User: Which surface of the target does the binder cover?

Expert: A mostly helical patch at the N-terminal end of an Actinomycetes protein annotated as maltose O-acetyltransferase/putative colanic acid biosynthesis acetyltransferase WcaF. The structures and every change in binding described here are computed, with no measurement to confirm them.

User: The target sequence is: MGRRGELLFNRVVTHVPSNALRIRTLRALGADLGEHVYLFGSSEVLEPGNLRIAGRCHVGRFCQVDARGGIDIGWDVVIASHVLLVTADHDLRDPGFPGRLGPISIGDRAWLASRSTVVRGVTIGEGAVVAAGAVVTEDVPPWTIVGGVPAKPIGERPREQHYRIDYGPERY

The starting design, an 84-residue minibinder, is: PSREEFRAPFEEFEKRFLGYAAQLPDYYRDGIEEILQMLHDHFLQVLEDNREGLSDEAIKELTEGLAELRFLVDTIREVAKILQ

The predicted pose of the binder on its target:
């Protein structure tokens, strides 16, 4: 399903009000998406074949899911609107300005709030919280709340979380 | 397989794709035209580069191009059904 299928998703399908169609299309493009994955409209996905989402996850509107370096998302993760997951950058110290890829891993029950950014090579631990607008440049320990640019620890999240992300059929 | 065995089904699927695309609101059409044009140009270039006969590499590229176009047709058909 080459690059044109990815373009069809990002330019057309992502804007169609049907989560079922968006998910089915991404699976056909190679994404490994488990049960109850809700990818809300107008988010884009680069290199869907490198995207894995375990299940019961919410990915908000207007996100960039750049899986060129690989993205692995666990269970019951909430990614709010306008979040950037960026698995690529350039080596600014090399005169050739070469591209670099590195994976992002997001643990179960993590919550990435609106307009946050996670860069190449970062692991977000289980239950971690990334505050709105934060830019995460380093791994976030489990159950840790980080904020700011660059993100720093600002607190801890209570470990007793009882929710499951299951909205039922026909969300958007 | 001959060049015509690739050209004929490609042209048929292009017509189907454009037919479904014509059923969509204008907002969706600009993104669609560029995608089809990219595939069209590549497919025809492979045929032109192999006027005297299809290499194994050309057969692979044309086979993949038809599969890709079929995927685009199936997808846009579903989009049209949802948006009607």
């Amino acid at each position: 399903m080459g690059r044109r299928g990815e373009l069809l998703f990002n330019r057309v399908v992502t804007h169609v009000p049907s989560n079922a169609l968006r998910i089915r299309t991404l699976r056909a493009l190679g994404a490994d998406l488990g049960e109850h994955v809700y990818l809300f409209g107008s988010s884009e996905v680069l290199e869907p074949g490198n995207l894995r989402i375990a299940g019961r996850c919410h990915v908000g509107r207007f996100c960039q899911v750049d899986a060129r370096g690989g993205i692995d998302i666990g269970w019951d993760v909430v990614i709010a609107s306008h979040v950037l997951l960026v698995t690529a950058d350039h080596d600014l110290r090399d005169p050739g300005f070469p591209g670099r890829l590195g994976p992002i891993s997001i643990g179960d029950r993590a919550w990435l709030a609106s307009r946050s950014t996670v860069v190449r090579g970062v692991t977000i631990g289980e239950g971690a919280v990334v505050a709105a607008g934060a830019v995460v440049t380093e791994d976030v320990p489990p159950w840790t709340i980080v904020g700011g640019v660059p993100a720093k620890p600002i607190g801890e999240r209570p470990r007793e979380q009882h929710y499951r992300i299951d909205y039922g059929p026909e969300r958007y | 397989p001959s060049r015509e065995e690739f050209r004929a089904p490609f042209e048929e699927f292009e017509k189907r794709f454009l037919g479904y695309a014509a059923q969509l609101p204008d907002y969706y059409r600009d993104g669609i035209e560029e995608i089809l044009q990219m595939l069209h140009d590549h497919f025809l270039q492979v045929l032109e580069d192999n006027r005297e006969g299809l290499s194994d590499e050309a057969i692979k590229e044309l086979t993949e191009g038809l599969a890709e176009l079929r995927f685009l047709v199936d997808t846009i058909r579903e989009v049209a059904k949802i948006l009607q």

How do they meet?

Expert: Through the binder's second and third helices. Binder I35, L72 and T75 surround target L8, while Y28, I32 and V79 cover target V12. Binder E34, E68 and E78 form salt bridges with target R11, R4 and R24, respectively.

User: For the first step, how would A80V change the interaction with the target?

Expert: It is predicted to make little difference. Neither alanine nor valine at this helix 3 position keeps a contact with the target, so the added bulk has nothing to grip. The starting sequence remains the working design.

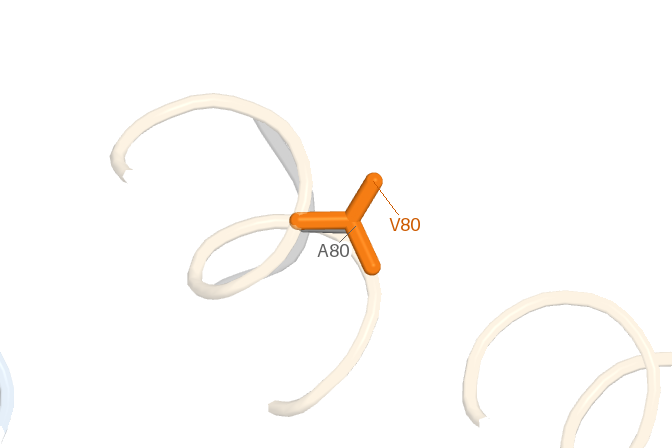
Binder mutation A80V, with no target residue near enough to draw; close-ups show old side chains in gray, new ones in orange and target residues in blue. Here and below, any dashes link polar atoms that lie close in one sampled model; the text follows the consensus of the predictions, so the two can differ.

User: Is the I35M and T75F variant going to bind the target worse?

Expert: Yes, far worse by prediction, and both are dropped. Binder I35 on helix 2 lies against target R4, L7 and L8, and T75 on helix 3 also meets L8. The variant has no reliable placement. A large ring replacing threonine may crowd this spot, but the methionine could also be responsible.

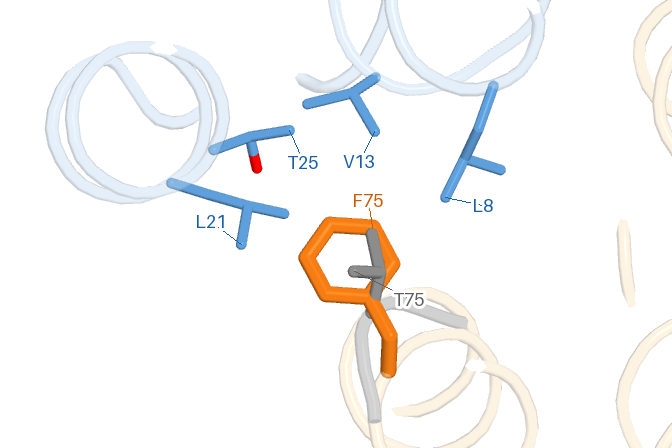
Binder mutation T75F with target L8, V13, L21 and T25.

User: Predict the outcome of Y27L with L72K on complex formation.

Expert: Complex formation is predicted to be strongly disfavoured, so neither is kept. Binder Y27 rests on target H15 and L72 on target L8, whereas the variant finds no convincing pose. Lysine would put a charge beside a hydrophobic leucine and near target R4, a plausible cause, though the pair doesn't isolate it.

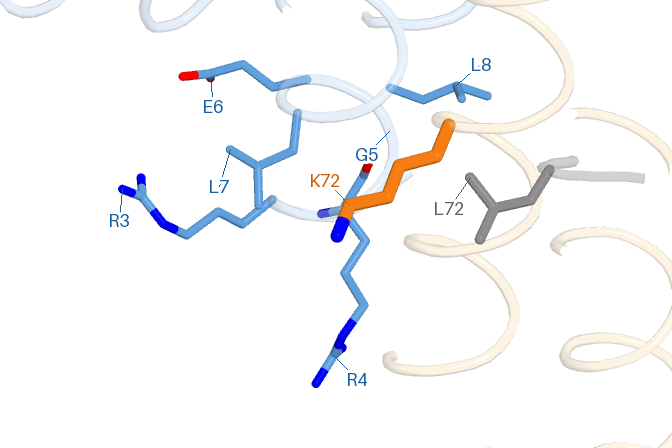
Binder mutation L72K, overlaid on the earlier pose, with target R3 through L8.

User: After the L72F mutation, does binding go down?

Expert: No, it is predicted to go up, and F72 enters the working design. Leucine reaches only target L8, while phenylalanine also covers R4 and G5. Glycine has no side chain, which probably leaves room for a flat ring against the target helix. Binder E78 gains contact with target L21, although a few contacts go, including binder E68's hydrogen bond to the R4 backbone.

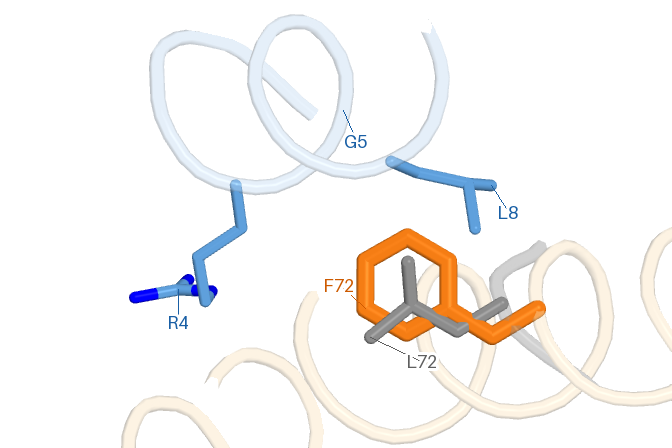
Binder mutation L72F with target R4, G5 and L8.

User: Gain, loss or no change from I32L with E78S?

Expert: Essentially no predicted change, so the working design stays. Binder L32 covers target V12 as isoleucine does. S78 still touches target L21 and hydrogen-bonds to R24, while binder Y27 loses its hold on target H15. An acid at 78 seems dispensable, unless opposing effects cancel.

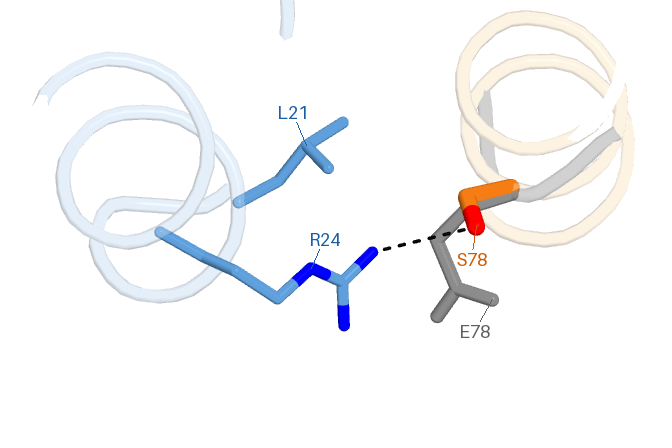
Binder mutation E78S with target L21 and R24.

User: D30H with G31A: good idea or bad idea for binding?

Expert: Good idea: predicted affinity rises, and both are carried forward. On binder helix 2, G31 only grazes target R11, whereas alanine's methyl group settles against it. Alanine also generally stabilizes helices better than glycine. Position 30 has no lasting target contact either way, so alanine is the likelier contributor, but the two aren't separated.

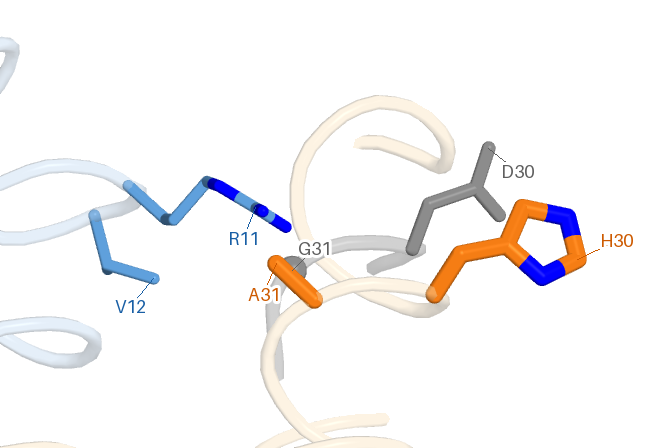
Binder mutations G31A and D30H with target R11 and V12.

User: How would I35T with F72L change the interaction?

Expert: It would weaken it greatly, according to the prediction, and both are discarded. Binder I35 covers target L7 and L8, but the smaller, polar threonine meets only R4. Leucine at 72 keeps R4 and L8 while losing G5. Thinner hydrophobic cover around L8 probably outweighs the contacts gained elsewhere, including a salt bridge from binder E78 to target R24.

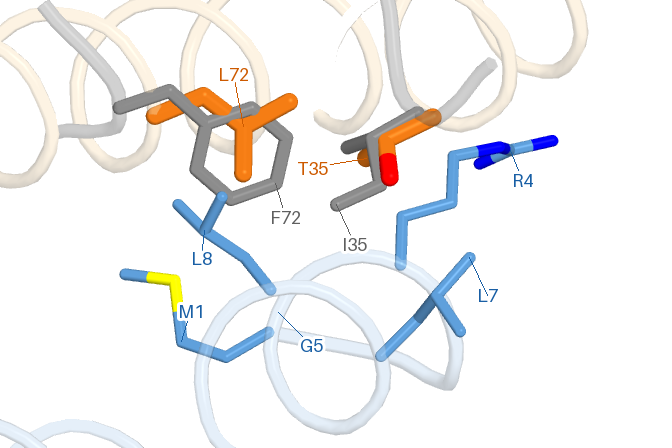
Binder mutations F72L and I35T with target M1, R4, G5, L7 and L8.

User: Is the H42E and I82N variant going to bind worse?

Expert: Yes, it is expected to bind much worse, and the working design is unchanged. Binder H42 merely brushes target R4, but I82 on helix 3 nestles against target V16, P17, S18 and L21. The variant cannot be placed with confidence. Polar asparagine seems ill suited to that largely hydrophobic patch, though the glutamate may share the blame.

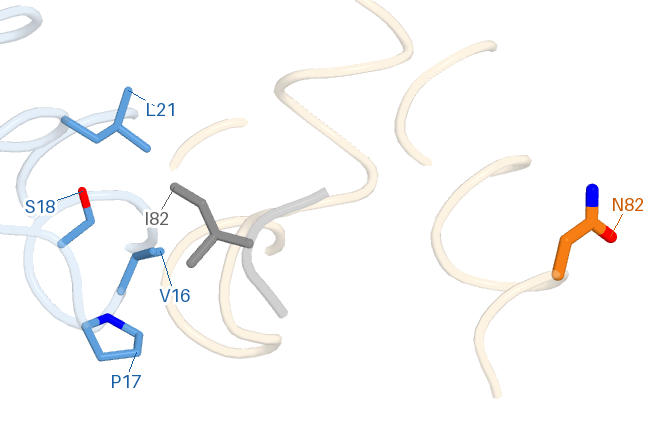
Binder mutation I82N, overlaid on the earlier pose, with target V16, P17, S18 and L21.

User: What is the outlook for complex formation with E34D and F72L?

Expert: It is predicted to be disfavoured, so neither is adopted. Binder E34 forms a salt bridge with target R11, while aspartate, one carbon shorter, scarcely reaches it. Leucine at 72 keeps only target L8, giving up R4 and G5. Both losses could matter, and the second fits the earlier single-mutation comparison of leucine with phenylalanine.

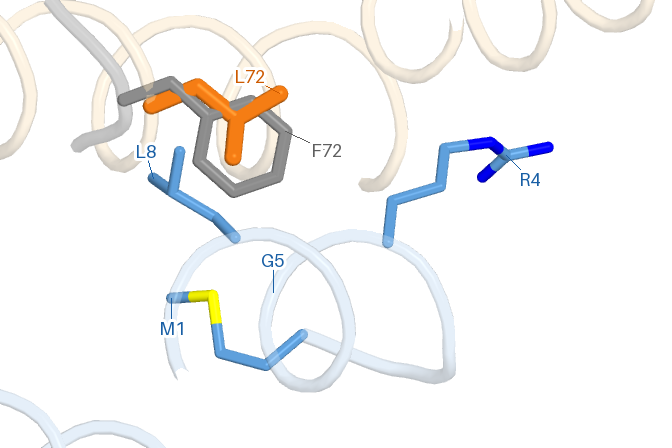
Binder mutation F72L with target M1, R4, G5 and L8.

User: After I32V and G65L, does binding go down?

Expert: No, modelled binding goes up, and both join the working design. Binder V32 preserves the contact with target V12. On helix 3, G65 has no steady target contact, and leucine just skims R4. Elsewhere, binder H42 gains a hydrogen bond to target R4, and F72 reaches target M1. Those contacts may help, as may replacing a helical glycine, but neither mutation can take the credit alone.

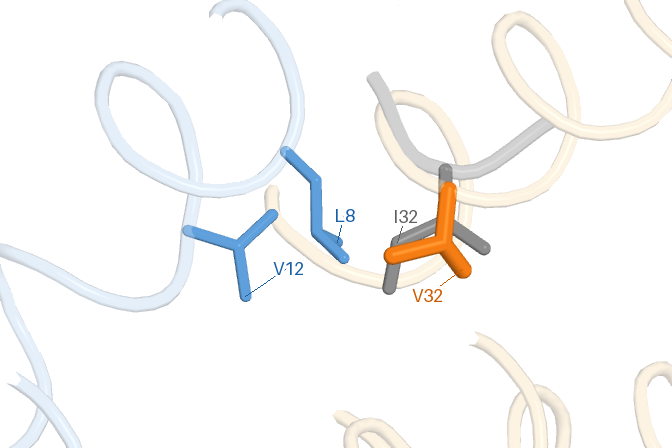
Binder mutation I32V with target L8 and V12.

User: Gain, loss or no change from Y27I?

Expert: No real change is predicted, so Y27 stays. By now this binder tyrosine makes only glancing contact with target R11, and isoleucine makes no stable contact. Binder V32 also slips off target V12 without an evident cost. Position 27 appears peripheral.

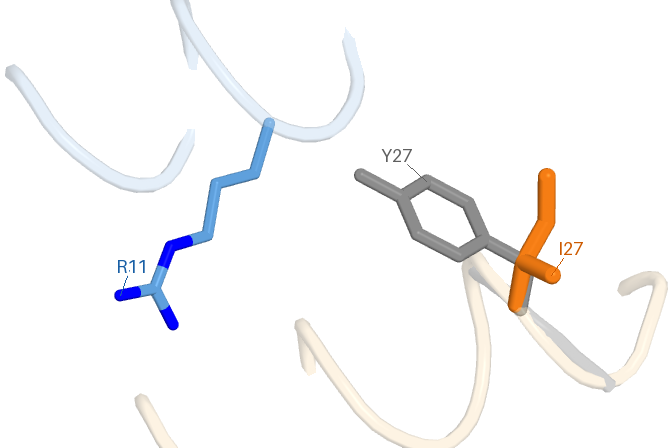
Binder mutation Y27I with target R11.

User: Is E68L with E78D a good idea for binding?

Expert: A bad one: predicted binding drops sharply, and neither is retained. Binder L68 touches target M1 and R4 but cannot make glutamate's salt bridge to R4. D78 trades contact with target L21 for a salt bridge to R24. The binder also shifts, and its Y28, A31 and M38 lose contacts with target V12, R11 and R4, respectively. The new salt bridge apparently cannot make up for all that.

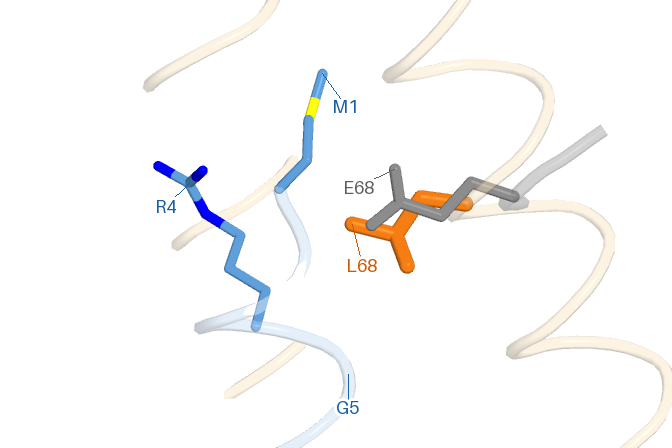
Binder mutation E68L with target M1, R4 and G5.

User: How would F72N change the interaction?

Expert: It is predicted to weaken it severely, so F72 stays. The binder's ring spans target M1, R4, G5 and L8, and with asparagine no dependable pose emerges. A small polar amide probably cannot replace that broad nonpolar surface, and this time there is no second mutation to blame.

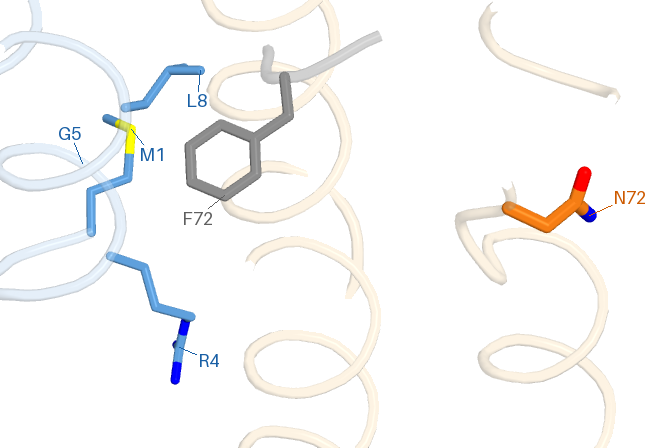
Binder mutation F72N, overlaid on the earlier pose, with target M1, R4, G5 and L8.

User: Will the E68H and F71I variant bind worse?

Expert: Yes, far worse in the prediction, and it is set aside. Binder H68 touches target M1 and hydrogen-bonds to its backbone, but the salt bridge to R4 is gone. On the same helix, F71 lies across target M1, T25 and A28, while isoleucine hardly reaches M1 and A28 and misses T25. Lost charge pairing and lost aromatic reach could both contribute.

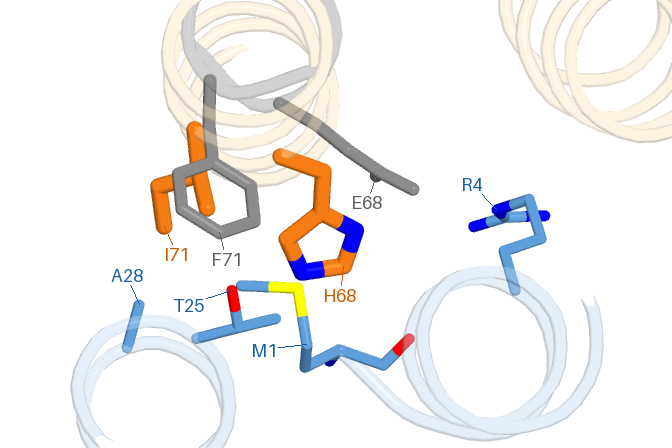
Binder mutations F71I and E68H with target M1, R4, T25 and A28.

User: And what does E68M do to complex formation?

Expert: It is predicted to disfavour it heavily, so E68 remains. Methionine rests against target M1 and R4 without pairing with the arginine's charge. Binder Y27 and Y28 gain hydrogen bonds to the target backbone, but A31 loses target R11 and F72 loses M1. Leucine, histidine and methionine all remove the salt bridge, and this single mutation is the clearest sign that the negative charge matters.

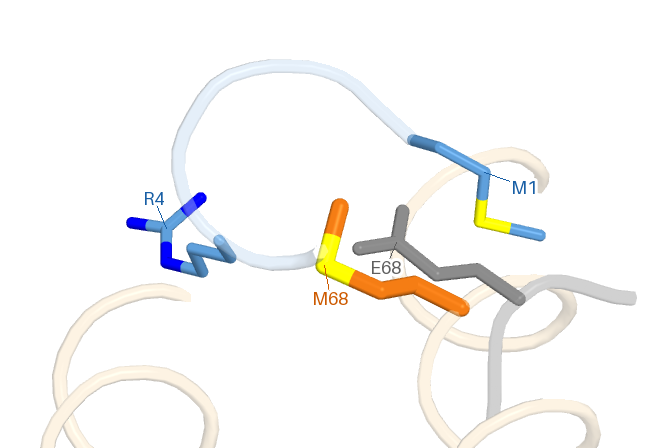
Binder mutation E68M with target M1 and R4.

User: Which design is best overall?

Expert: The working design carrying D30H, G31A, I32V, G65L and L72F. It is predicted to bind far better than the start, with a confidently modelled interface.

Its sequence is: PSREEFRAPFEEFEKRFLGYAAQLPDYYRHAVEEILQMLHDHFLQVLEDNREGLSDEAIKELTELLAELRFFVDTIREVAKILQ

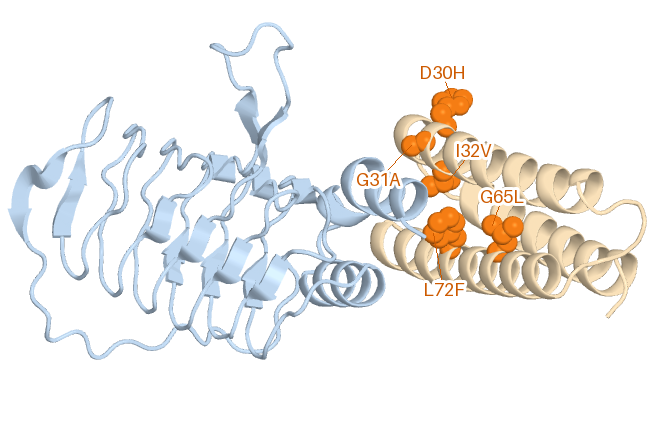
The final complex, with the target in pale blue, the binder in pale orange and side chains that differ from the start as orange spheres.

User: So what does this target want from a binder?

Expert: The predictions favour a hydrophobic core flanked by acids that reach the target's arginines. The firmest evidence is for phenylalanine at binder 72, over target M1, R4, G5 and L8, and glutamate at binder 68, paired with target R4.

Paired mutations give softer support for other binder residues: I35 and a compact T75 around target L8, aromatic F71 over M1, T25 and A28, and hydrophobic I82 by V16, P17 and L21. At target R11, they favour the binder's long E34 and small A31. Binder Y28, V32 and V79 cover target V12, while positions 27 and 80 look tolerant.

The predictions argue against polar side chains in the core, crowding beside target L8, shortening binder E34, and exchanging binder E68's charge for neutral packing.